Q: Which surface does this minibinder cover on its target, a trafficking protein particle complex subunit from Alveolata?
Target: MARVLEHLPFQAPVWRSATTHQPHVNVLVIVAKGDCPIYEADLTPPGKRTDTSHLNQFVIHTALDLVDEIVWTTQSMYLRQVDKFNELMVSAWVTAGHIRLMLLHTHRNEDAIGKFFRELNELYTKLLANPFYEINRPICSPSFDQKVRQAARRHLS
Starting binder: SRELERQAEEVIRRARRKLEEGSLTEEEMMELLEMRFRVMERKRIGEEAEEAGVDASEEVREMERLMKIIEELMRAILRRVLEN

A: Its second and third helices cover the target helix bearing Phe58, His61 and Thr62, reaching out to the target's Phe10, Asp35 and Phe85. All structures and outcomes here are computed, not measured.

Q: How do the binder swaps E26W and E41S affect complex formation?

A: They are predicted to favour it, and this variant becomes the working design. Binder Glu26 meets only target Phe10. Tryptophan also reaches target Val14 and Leu55 and hydrogen-bonds to Ser17 and Phe10's backbone, while binder Leu24 gains a backbone bond to target Val14. The large ring plausibly fills a greasy patch, although Ser41, with no steady contact, could also contribute.

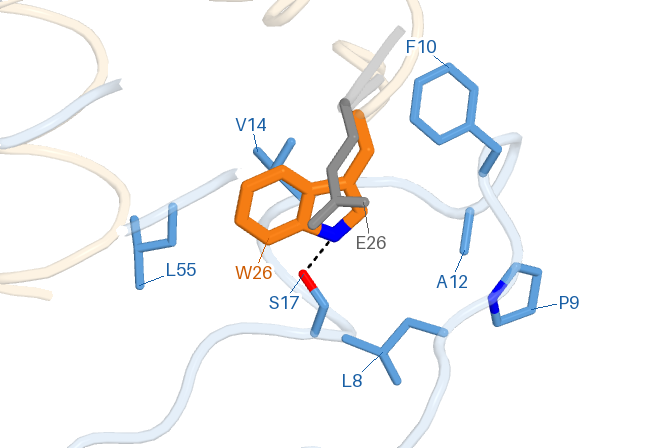
E26W near target Phe10, Val14, Ser17 and Leu55, with the old side chain gray, the new one orange and target residues blue. Here and below, any dashes link polar atoms that lie close in one sampled model; the description keeps to bonds found in a majority of the models.

Q: With S23R, R75Q and L82H, is binding tighter, looser or the same?

A: Much looser, by prediction, with no reliable bound pose. Binder Ser23 only brushes the target, but Arg75 forms salt bridges with target Asp65 and Asp83, and Leu82 rests against target Leu55 and Phe85. Removing that charge and making a greasy contact polar could both hurt.

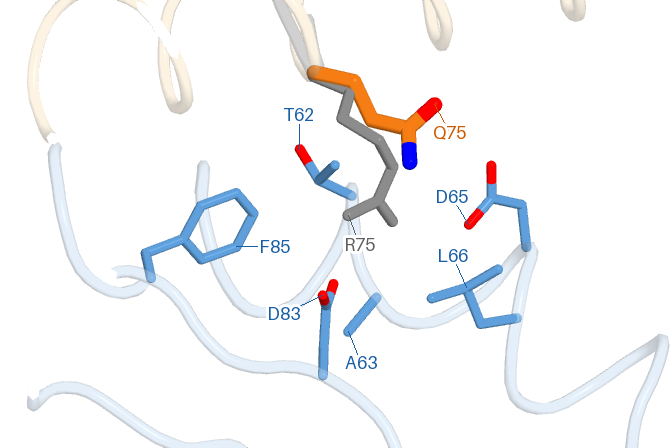
R75Q, laid onto the earlier design's pose, near target Thr62, Asp65 and Asp83.

Q: Which binds more strongly, the working design or a variant with R13E, S23T and E71N?

A: The variant is predicted stronger, and all three swaps carry forward. Binder Glu71 sits beside the like-charged target Asp65; asparagine keeps the contact without the charge. Relieved repulsion is the likeliest explanation, as binder positions 13 and 23 hardly engage the target.

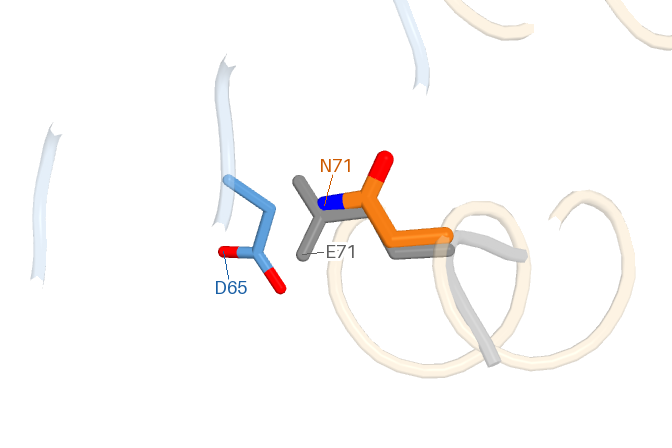
E71N beside target Asp65.

Q: Is L33I with E34Q better, worse or a tie?

A: Far worse in the predictions. Binder Leu33 lies across target Gln57, Phe58 and His61, and isoleucine loses Gln57. Branching nearer the backbone may fit poorly here, though that small contact change hardly explains the size of the drop. Binder position 34 makes no steady contact either way.

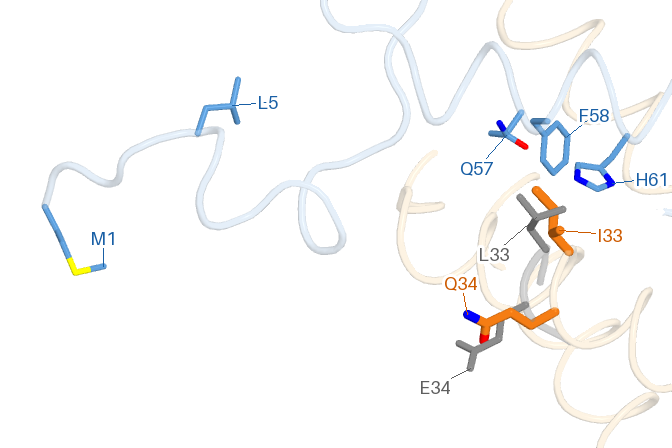
L33I and E34Q, with target Gln57, Phe58 and His61.

Q: Are M29F and R79E deleterious to binding?

A: Yes, severely so by prediction, leaving no trustworthy pose. Binder Met29 fits against target Val14 and Phe58, where a rigid ring may be too bulky. Binder Arg79 only grazes target Phe85, but reversing its charge could matter too.

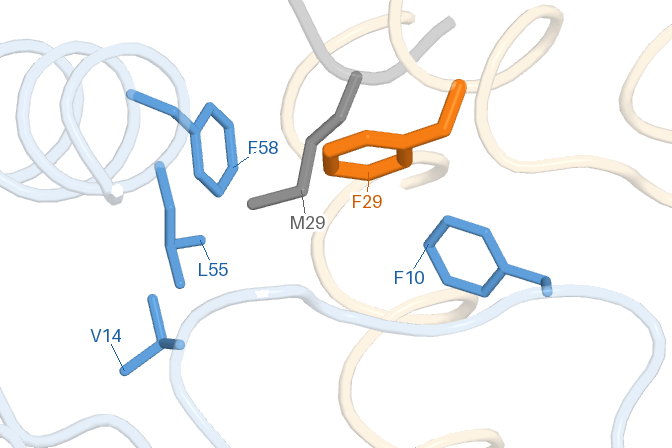
M29F near target Phe10, Val14, Leu55 and Phe58.

Q: What do L24M and L78V do to complex formation?

A: They are predicted to disfavour it. Binder Met24 keeps the backbone bond to target Val14 and adds contact with Trp15. Binder Val78 meets the same target residues as leucine: Phe58, Val59, Thr62 and Phe85. The contacts leave the loss unexplained, though shorter valine may fill the hollow less completely.

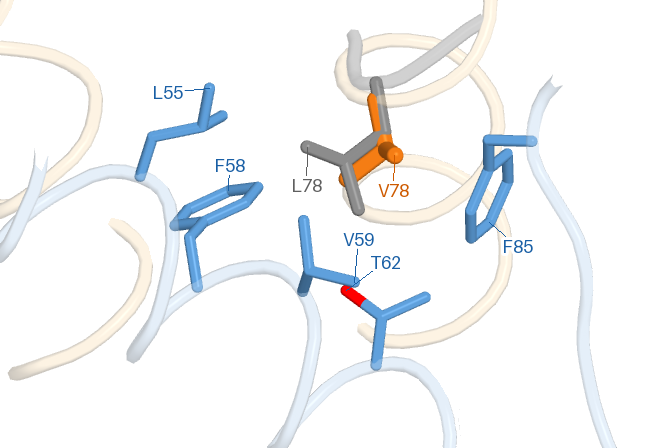
L78V among target Phe58, Val59, Thr62 and Phe85.

Q: What is the verdict on E27V with M29V?

A: Much looser predicted binding. Binder position 27 moves from target Phe10 to His7, and position 29 keeps target Phe58 but trades Val14 for Phe10. The pose shifts, breaking binder Leu24's bond to target Val14. With both phenylalanine and valine in losing variants, methionine's flexible reach may matter.

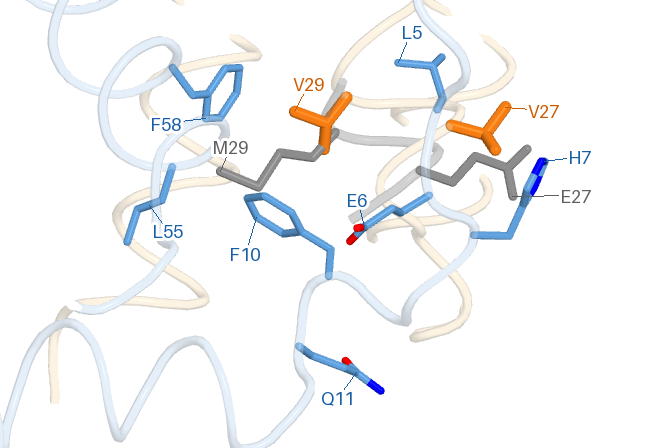
E27V and M29V near target His7, Phe10 and Phe58.

Q: How does a variant with G22M, M74H and L82F rank?

A: The working design is expected to bind more strongly. Binder Met22 engages target Trp15, which glycine only skims, and His74 retains methionine's contacts with target Phe58 and Thr62. Binder Phe82 newly reaches target Thr20, Val59 and Leu88, but binder Leu33 loses target His61. Polar histidine on a greasy surface, or crowding by phenylalanine, may outweigh the gains.

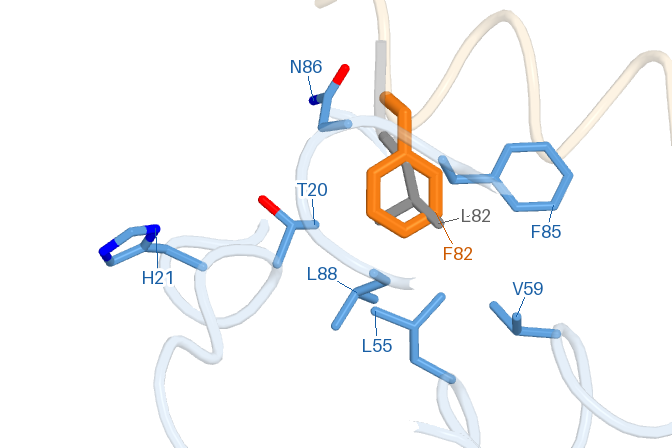
L82F among target Thr20, Leu55, Val59, Phe85 and Leu88.

Q: Better, worse or a tie for E27Q and L78R?

A: Far worse, as modelled. Binder Arg78 forms a salt bridge with target Asp83 and a hydrogen bond to Thr62, but abandons leucine's contacts with Phe58, Val59 and Phe85. Binder position 27 loses target Phe10, and the pose shifts. The polar bonds probably cannot replace the hydrophobic packing.

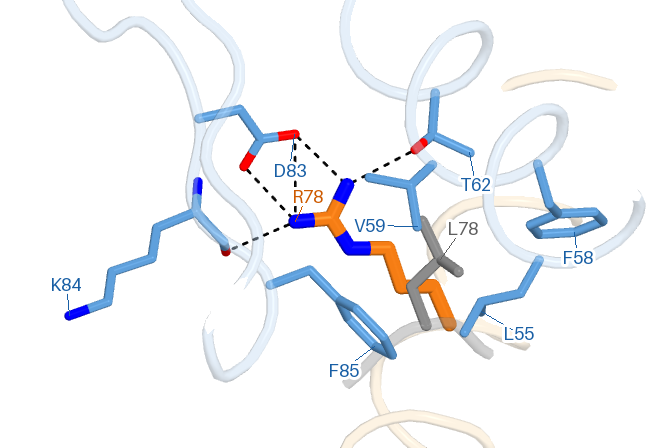
L78R with target Phe58, Val59, Thr62, Asp83 and Phe85.

Q: Do T23L and E34G harm binding?

A: No, they are predicted to be roughly neutral, so the working design stays. Binder position 23 loses a glancing touch on target Trp15, and position 34 still has no steady partner. Tolerance of glycine there hints that L33I drove the earlier loss.

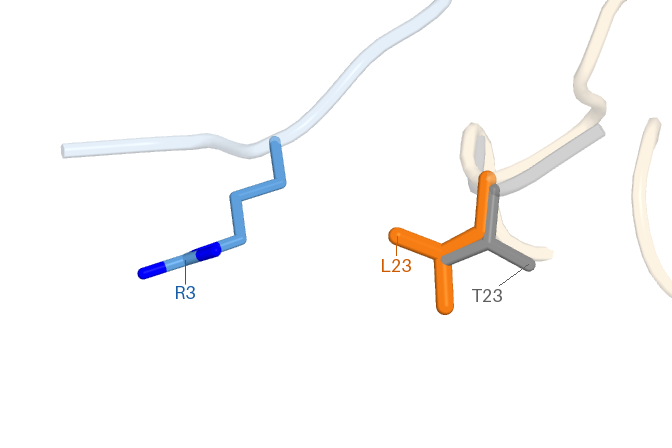
T23L, with the old binder laid onto the new pose and target Arg3 drawn.

Q: How does complex formation respond to E13R, W26E and N71E?

A: It is predicted to be disfavoured. These swaps restore starting residues. Binder Glu26 finds target Trp15 and His54 instead of tryptophan's broad patch, the pose shifts, and binder Glu71 again faces the negative target Asp65. Lost packing and renewed repulsion could each contribute; binder Arg13 has no steady contact.

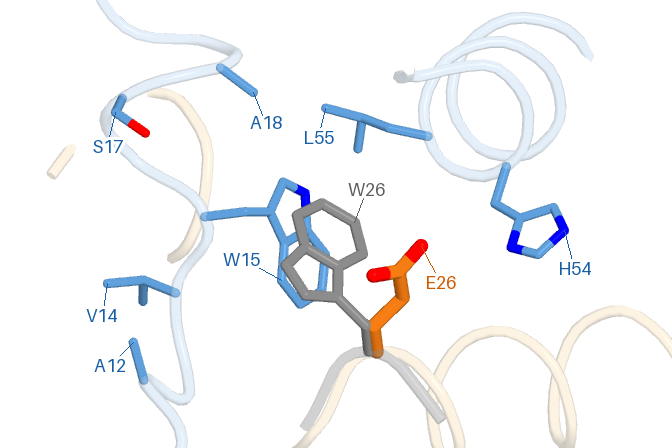
W26E near target Val14, Trp15, His54 and Leu55.

Q: Tighter, looser or the same with T25E, E34D and F37D?

A: Predicted to be much looser. Binder position 25 moves from target Gln11 to Phe10 as the pose shifts, while position 34 stays out of contact. Binder Phe37 rests on target Pro37 and His61, but aspartate scarcely reaches His61. Negative charge may be unwelcome there, near target Asp35.

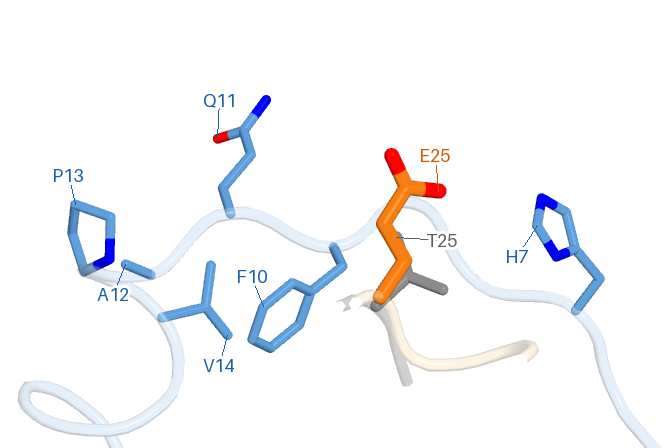
T25E near target Phe10, Gln11 and Ala12.

Q: Rank T23S, W26E and F37L against the working design.

A: They look equivalent in the predictions, so nothing carries forward. Binder Glu26 again hydrogen-bonds to target His54 in a shifted pose, Leu37 only brushes target Asp35 and His61, and Ser23 has no steady contact. Tryptophan thus seems dispensable in this combination, which suggests that restoring binder Glu71 contributed to the earlier setback.

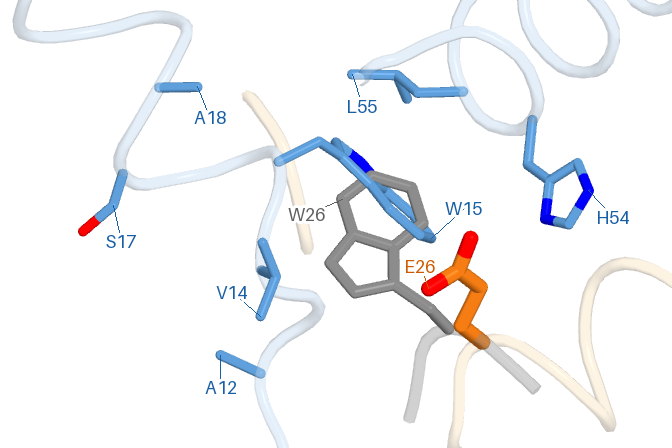
W26E with target Trp15, Ser17, His54 and Leu55.

Q: Is F37L with R44Y better, worse or a tie?

A: Better by prediction, and it becomes the working design. Binder Arg44 lies against target Lys33 and Gly34, placing positive charges together. Tyrosine keeps both contacts without the repulsion, a plausible source of the gain. Binder Leu37 touches less than phenylalanine, though its contribution is not isolated.

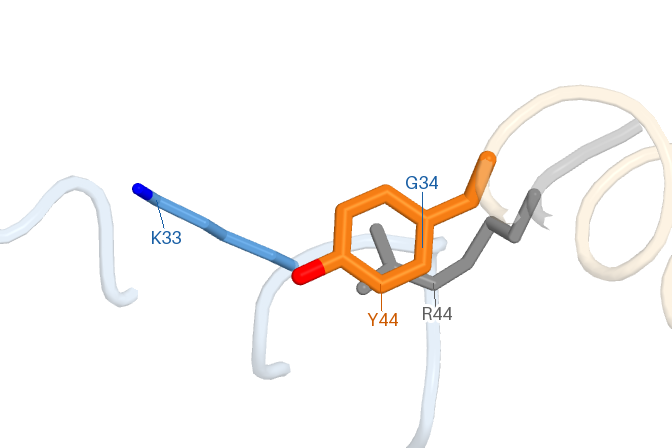
R44Y against target Lys33 and Gly34.

Q: Are M40A and I69L deleterious?

A: No, they are expected to be about neutral, and the working design stays. At binder position 40, alanine keeps methionine's contact with target Asp35 but loses Gly34, apparently at little cost. Binder position 69 has no steady contact before or after.

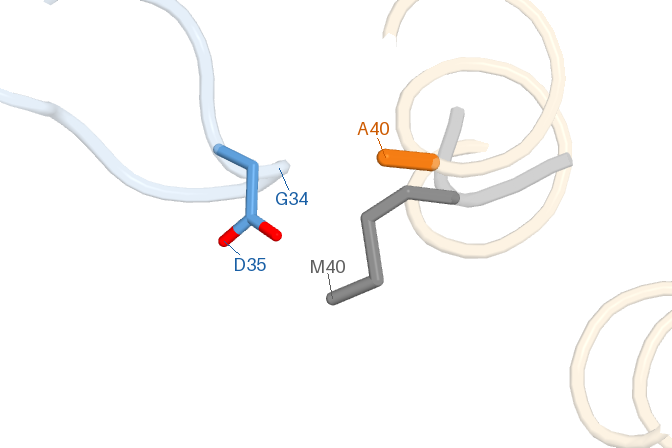
M40A beside target Gly34 and Asp35.

Q: Which design is best overall?

A: The one carrying R13E, S23T, E26W, F37L, E41S, R44Y and E71N. It is predicted to bind far better than the start, with a confidently modelled interface.
Its sequence: SRELERQAEEVIERARRKLEEGTLTWEEMMELLEMRLRVMSRKYIGEEAEEAGVDASEEVREMERLMKIINELMRAILRRVLEN

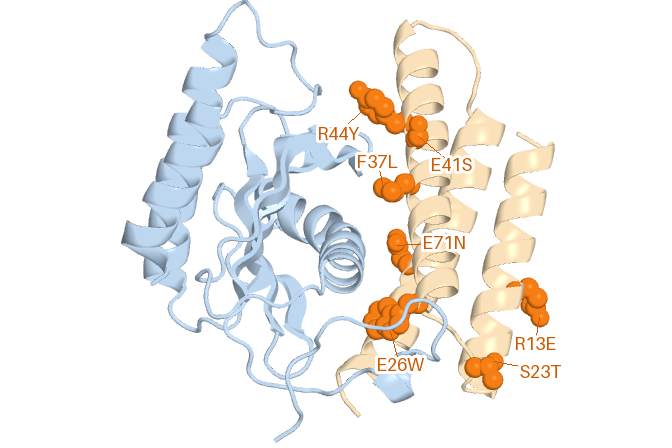
The final complex, with the target pale blue, the binder pale orange and side chains that differ from the start as orange spheres.

Q: What does this target want from a binder?

A: The predictions favour a hydrophobic core: binder Met29, Leu33, Met74, Ile77 and Leu78 around target Phe58, with Leu82 against target Leu55 and Phe85. Variants changing the shape or polarity of this core fare worse, although each carries other swaps too. Binder Trp26 suits the patch at target Phe10 and Val14 without appearing essential.

Around the core, they favour matched charges: binder Arg36 at target Asp35, binder Arg75 at target Asp83, and neutral binder residues at 71 and 44, facing target Asp65 and Lys33. Binder positions 23 and 40 look more forgiving. The features to avoid appear to be like charges face to face, an acid at binder position 37, and trading core packing for a salt bridge.